The target is an acyl carrier protein from Lentisphaerota: MTREEIMEAVNATFVEMLEVPREELSPEKEIFKDLGLDSLDMVDLMIGLQRRFGVSLRQNEEIRKIVTLGDVYDFFVKMEAKMREQGIDTSKGLGAAAQEMEKKTESPGNPPDNPA

The starting design is a 93-residue minibinder: PPPEQMTPEQRFQESLRLLRQARAIHAQIVRLIRANQGPGLIARLIAEVRRILRAVMPVLGLGEEMAQHIFELFLGDLRRANRERIEAARRNN

Folding the sequences together gives this model.
Amino acid sequence: MTREEIMEAVNATFVEMLEVPREELSPEKEIFKDLGLDSLDMVDLMIGLQRRFGVSLRQNEEIRKIVTLGDVYDFFVKMEAKMREQGIDTSKGLGAAAQEMEKKTESPGNPPDNPA
Amino acid sequence: PPPEQMTPEQRFQESLRLLRQARAIHAQIVRLIRANQGPGLIARLIAEVRRILRAVMPVLGLGEEMAQHIFELFLGDLRRANRERIEAARRNN
């Protein structure tokens, strides 16, 4: 996926799920202060973004550092870049790429060994 | 079923169901704050929101740290609503 495709998908989620006017969306906008969203809108956004991209947001602390719309764009751009660094094709979307990555890491599965 | 046993569609629908419950409670809390009523009920409803946030995060593949983060933002929402009530009362008096 290109950066432009990522930005369009994120913007569509804001418009469709959160009813933010498209003309208010720009990278410098702060999600709470400038777009007028509340804490539960953030949960709604996480639900919508996971569905649209087909990925889990199982992530480190960078999710908590998101303040602006540009930070959301950058979060997914970094995710795409990590997949490409591992040789995974992202041109068909991040969901397909994430599934290919999981196949590489699941085989062989280790059942948990529970030492006494 | 546990979240790790859910299909992607089941996770999506369960997360929406939990969020809808939290939003209904959030709206009730805000109405009570604006009416300056029911601080004991407000406290119980806040605890309910915290439980729901802790339940929804695993459905999304997230953990207790994200649940706590959103809960802190939620408490901030409530503090803002209370400040607005106080400021509105000062203008009307």

The site centers on a target helix bearing hydrophobic Leu40, Val43, Met46 and Ile47. Asp38, Ser39, Asp41 and Asp44 lie toward one end, and Gln50 and Arg51 toward the other, with Leu57 and Arg64 nearby. All structures here are computer models, and every binding outcome is a prediction drawn from them. Each binder mutant is compared with the baseline, the best design so far.

What happens on changing alanine 22 to valine and histidine 69 to tyrosine?

Result: The mutant is expected to be a stronger binder and becomes the baseline. Val22 in helix 1 still meets target Leu40, Tyr69 in helix 3 still lies against target Arg64, and binder Phe74 now reaches Leu40. Larger side chains may cover these partners better, though neither mutation can be credited alone.

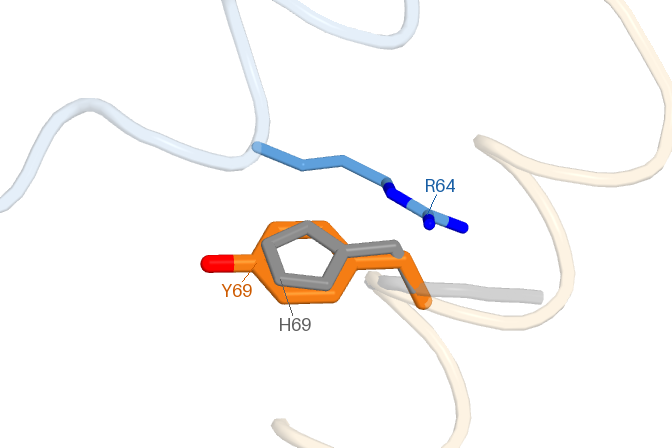
Histidine 69 to tyrosine beside target Arg64, with the old side chain gray, the new one orange and target residues blue. Each close-up shows one of several predicted models, with close polar atoms joined by dashes; the description keeps to bonds found in a majority of the models.

What about alanine 27 to arginine with isoleucine 70 to leucine?

Result: A weaker binder is expected. Neither residue at position 27 makes lasting contact. In helix 3, Leu70 keeps target Val43 and Met46 but loses Met42, and binder Leu73 leaves target Phe32. Altered packing here is a plausible cause.

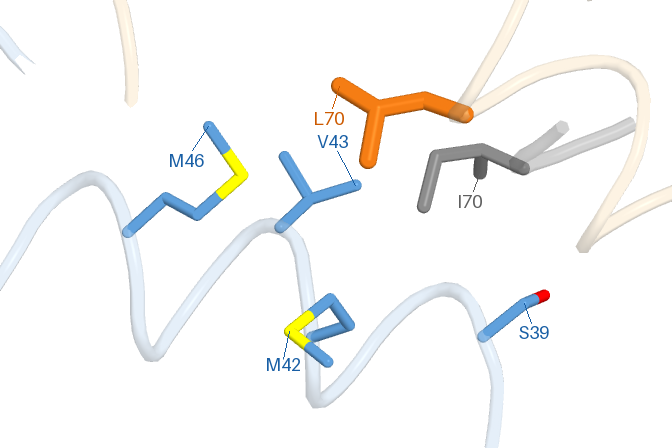
Isoleucine 70 to leucine, with target Ser39, Met42, Val43 and Met46.

How does leucine 60 to glycine fare?

Result: This is expected to be a much weaker binder. Leu60 in helix 2 rests on target Ile47, whereas glycine offers only a backbone hydrogen bond to Gln50. Binder Leu16 and Leu19 also lose Ile47, suggesting that the side chain supports a whole hydrophobic cluster.

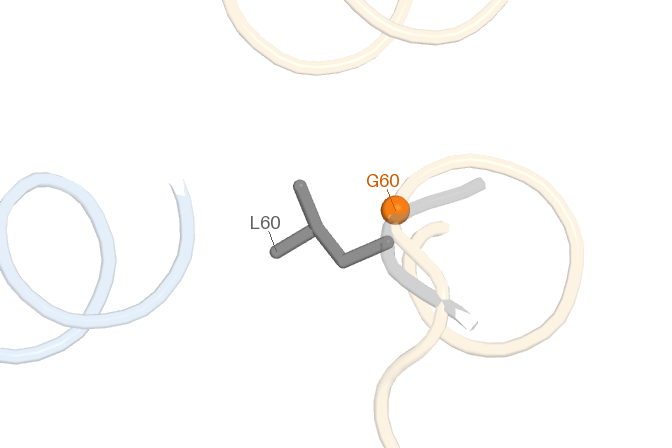
Leucine 60 to glycine, with the old binder overlaid on the new pose and no target residue near enough to draw.

What does aspartate 77 to threonine do?

Result: The models predict a much weaker binder. Asp77 in helix 3 hydrogen-bonds to target Ser39, including its backbone, while threonine holds no stable contact. Those bonds apparently outweigh any repulsion from nearby target Asp38.

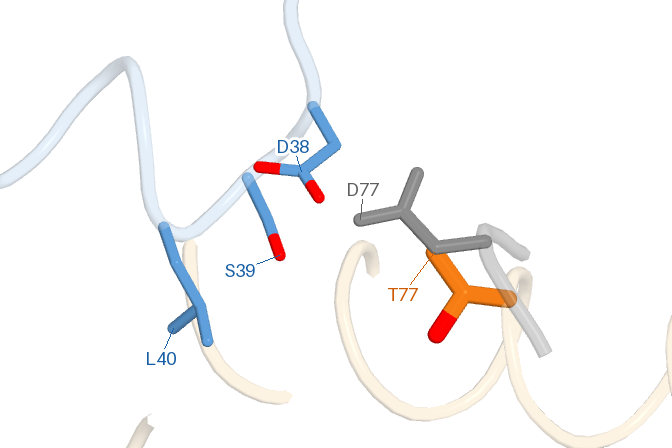
Aspartate 77 to threonine, with target Asp38, Ser39 and Leu40.

And serine 15 to alanine?

Result: Expected binding is about the same, so Ser15 stays. Both small residues fit against target Ile47 from helix 1, and the hydroxyl seems to add little.

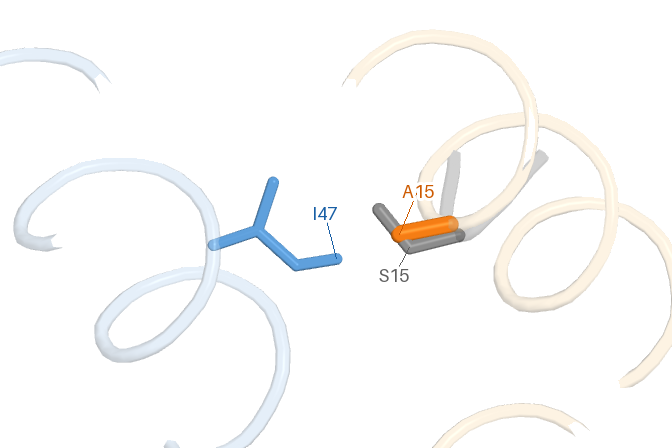
Serine 15 to alanine beside target Ile47.

What follows from leucine 60 to methionine?

Result: This mutant is expected to be a stronger binder and is the new baseline. Met60 keeps target Ile47, adds Val43 and Met46, and forms a backbone hydrogen bond to Gln50. In the adjoining binder loop, Gly61 bonds to target Arg58 through the backbone, and Leu62 gains Ser56 and Arg58. The long, flexible side chain probably fills the patch better, although binder Leu19 and Ile70 give up some packing.

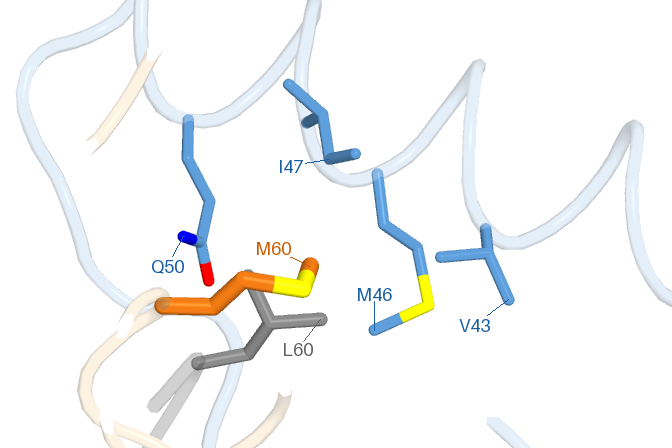
Leucine 60 to methionine, with target Val43, Met46, Ile47 and Gln50.

How do glutamate 65 to phenylalanine and leucine 73 to methionine perform together?

Result: The pair is expected to make a weaker binder. Met73 settles against target Phe32, Ser39 and Met42, where leucine had little contact. Phe65, however, only grazes target Asn60, to which glutamate hydrogen-bonds. Losing that bond in helix 3 may cancel the added packing.

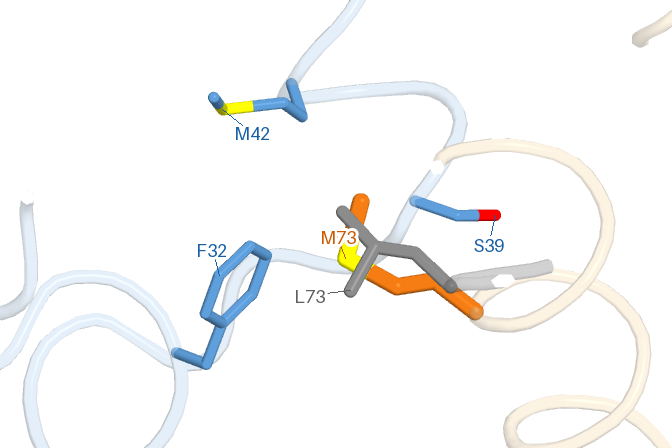
Leucine 73 to methionine, with target Phe32, Ser39 and Met42.

What if the mutation is methionine 60 to tyrosine?

Result: A much weaker binder is expected. Tyr60 retains target Ile47 and the Gln50 bond but loses Val43 and Met46. Binder Phe12 and Ser15 leave Ile47, and Glu9 loses its salt bridge to target Arg51. The rigid ring may nudge helix 1 aside.

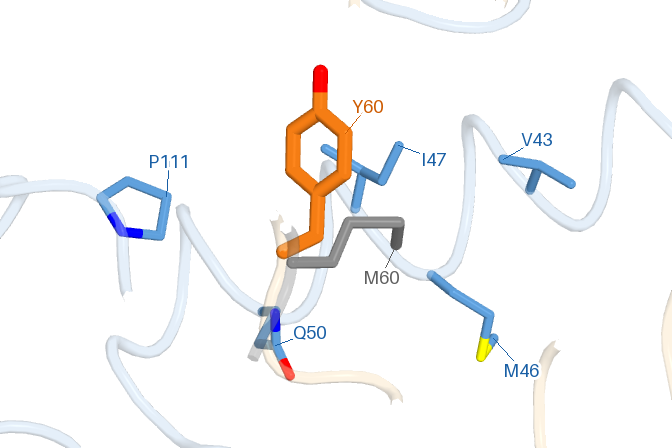
Methionine 60 to tyrosine, with target Val43, Met46, Ile47, Gln50 and Pro111.

What comes of histidine 26 to serine with aspartate 77 to threonine?

Result: The mutant is expected to be a weaker binder. Ser26 in helix 1 scarcely reaches target Leu40, which histidine covers, and Thr77 again lacks the bonds to target Ser39. Threonine's earlier showing makes it the likelier cause, but the contacts do not explain why this drop is smaller.

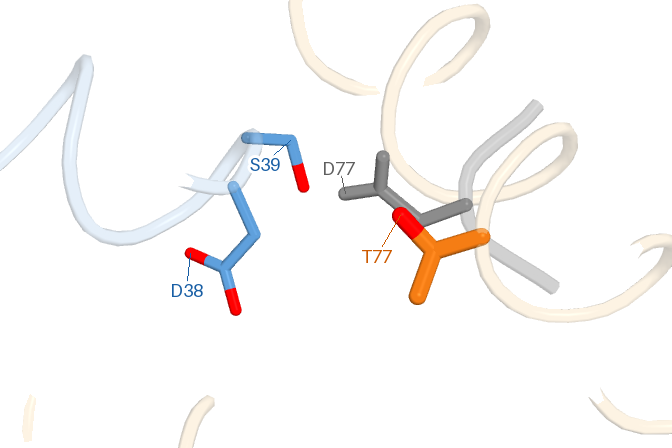
Aspartate 77 to threonine, with target Asp38 and Ser39.

What about arginine 23 to leucine with isoleucine 70 to phenylalanine?

Result: Expect a much weaker binder, with no reliable model of the complex. Arg23 in helix 1 forms salt bridges to target Asp41 and Asp44 and a hydrogen bond to the Leu40 backbone, which leucine's side chain cannot do. Phenylalanine might also crowd target Val43, where Ile70 sits. Either could be responsible.

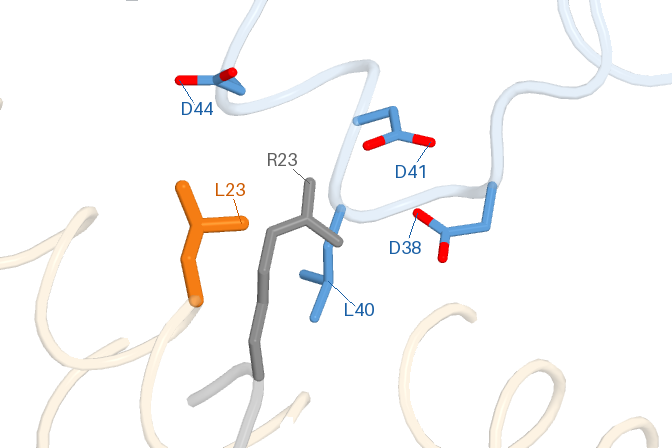
Arginine 23 to leucine, with target Asp38, Leu40, Asp41 and Asp44.

How does helix 1 take phenylalanine 12 to tyrosine and leucine 19 to phenylalanine?

Result: The prediction is a weaker binder. Tyr12 keeps target Ile47 and Arg51, while Phe19 adds Ile47 to leucine's partners Leu40, Val43 and Asp44. Binder Leu62 loses target Ser56, but the contacts give no clear explanation.

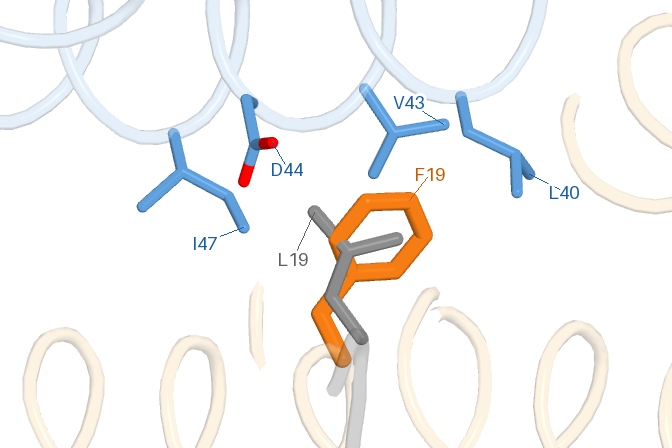
Leucine 19 to phenylalanine, with target Leu40, Val43, Asp44 and Ile47.

What does histidine 26 to lysine do?

Result: It is expected to be a comparable binder, and His26 stays. Lysine keeps target Leu40 and adds a salt bridge to Asp38, while binder Phe74 loses Leu40. The gain and loss may balance.

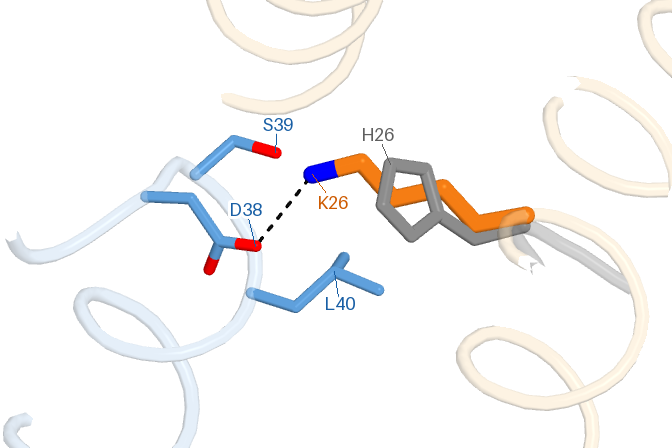
Histidine 26 to lysine, with target Asp38, Ser39 and Leu40.

And methionine 60 to histidine with leucine 73 to histidine?

Result: Together they are expected to give a much weaker binder. His73 meets target Phe32 and Ser39, but His60 keeps only Ile47. Helix 1 sheds contacts as it does with tyrosine, again suggesting that a polar ring suits position 60 poorly, though His73 may contribute.

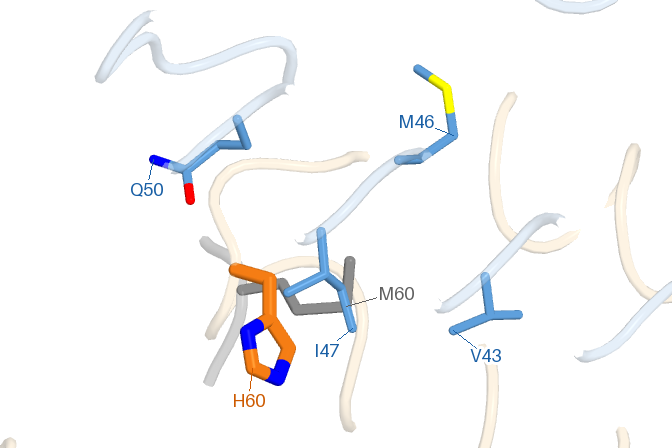
Methionine 60 to histidine, with target Val43, Met46, Ile47 and Gln50.

What happens with phenylalanine 12 to tryptophan and methionine 66 to histidine?

Result: This is expected to be a weaker binder. Trp12 keeps target Ile47 and Arg51, but binder Ser15 and Leu16 lose Ile47. In helix 3, His66 trades methionine's packing on target Met46, Asn60 and Ile63 for Arg58 contact and a hydrogen bond to the Leu57 backbone. Lost hydrophobic contact in either region could matter.

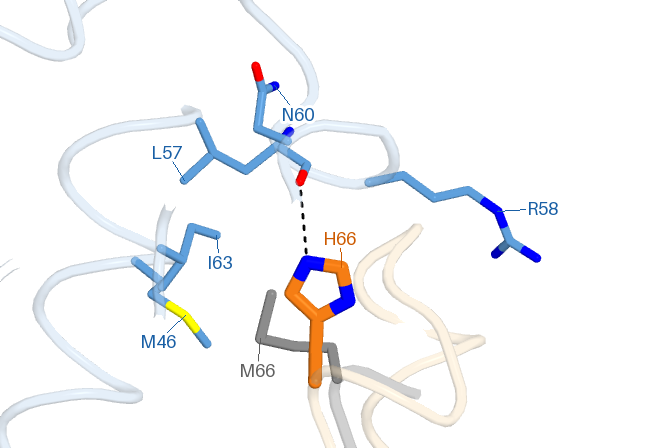
Methionine 66 to histidine, with target Met46, Leu57, Arg58, Asn60 and Ile63.

How do leucine 62 to lysine and glutamate 65 to aspartate fare?

Result: The models point to a much weaker binder. Lys62 hydrogen-bonds to target Gln50 and the Leu57 backbone but loses leucine's packing on Ser56 and Arg58, and binder Gly61 loses its backbone bond. Asp65 keeps the bond to target Asn60 and adds a salt bridge to Arg64. The new polar contacts seem not to repay the disturbed loop.

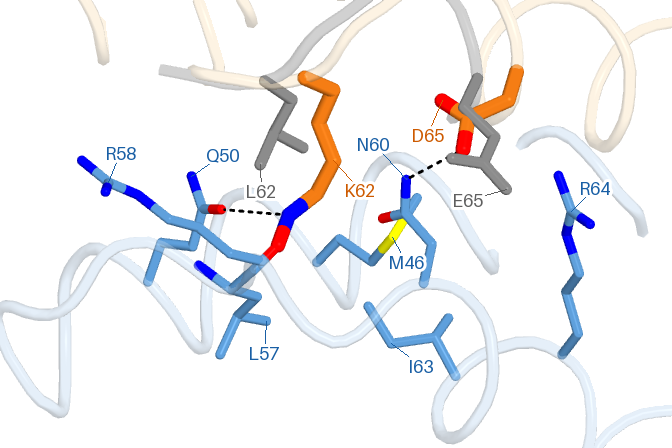
Leucine 62 to lysine and glutamate 65 to aspartate, with target Met46, Gln50, Leu57, Arg58, Asn60, Ile63 and Arg64.

What about methionine 66 to tyrosine?

Result: A weaker binder is expected. Tyr66 keeps target Met46 and Ile63 and hydrogen-bonds to the backbones of Leu57 and Asn60. Yet binder Glu65 loses its Asn60 bond and Leu62 leaves target Ser56, so the ring may displace its neighbors.

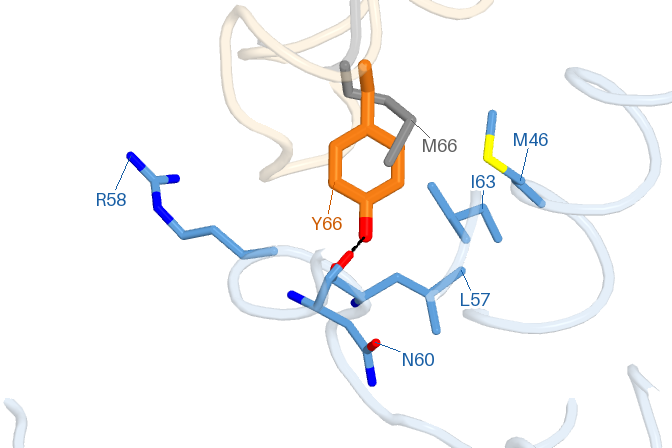
Methionine 66 to tyrosine, with target Met46, Leu57, Arg58, Asn60 and Ile63.

What does leucine 62 to isoleucine do?

Result: The mutant is expected to be a much weaker binder. Leucine nestles against target Ser56, Leu57 and Arg58, whereas isoleucine only brushes the surface. Binder Gly61 shifts its backbone bond from Arg58 to Ser56, and Glu65 and Met66 lose target Asn60. Branching next to the backbone probably distorts the loop.

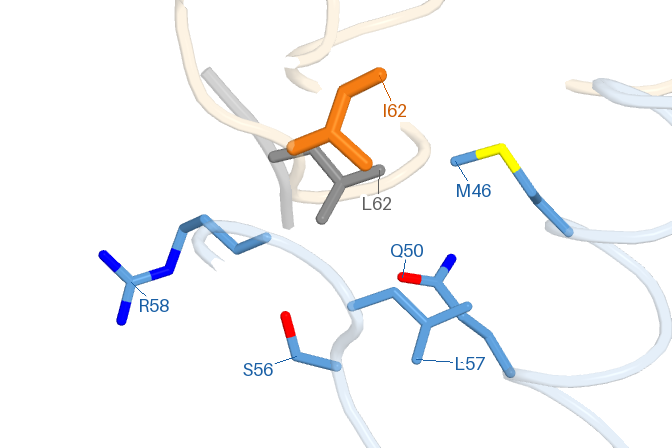
Leucine 62 to isoleucine, with target Met46, Gln50, Ser56, Leu57 and Arg58.

The best design carries alanine 22 to valine, leucine 60 to methionine and histidine 69 to tyrosine. It has a confidently modeled interface and is expected to be a much stronger binder than the start: PPPEQMTPEQRFQESLRLLRQVRAIHAQIVRLIRANQGPGLIARLIAEVRRILRAVMPVMGLGEEMAQYIFELFLGDLRRANRERIEAARRNN

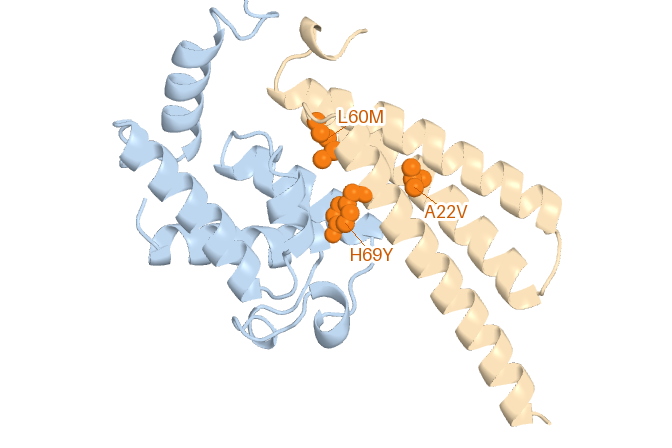
The final complex, with the target pale blue, the binder pale orange and the mutated side chains as orange spheres.

What does this target want from a binder?

The predictions favor a flexible hydrophobic side chain at binder position 60, with methionine spanning target Val43, Met46 and Ile47. They also favor leucine at 62 against the target loop, methionine at 66 against Met46 and Ile63, and aspartate at 77 bonding to Ser39. Evidence from paired mutations, which is less certain, supports Val22 on target Leu40, Tyr69 on Arg64, Arg23 facing Asp41 and Asp44, and keeping Phe12, Leu19, Glu65 and Ile70. Positions 15 and 26 tolerate alanine and lysine, respectively.

The models disfavor glycine or polar rings at 60, rings at 66, isoleucine and probably lysine at 62, and threonine at 77. Extra hydrogen bonds or salt bridges bring no predicted gain when nearby packing is lost.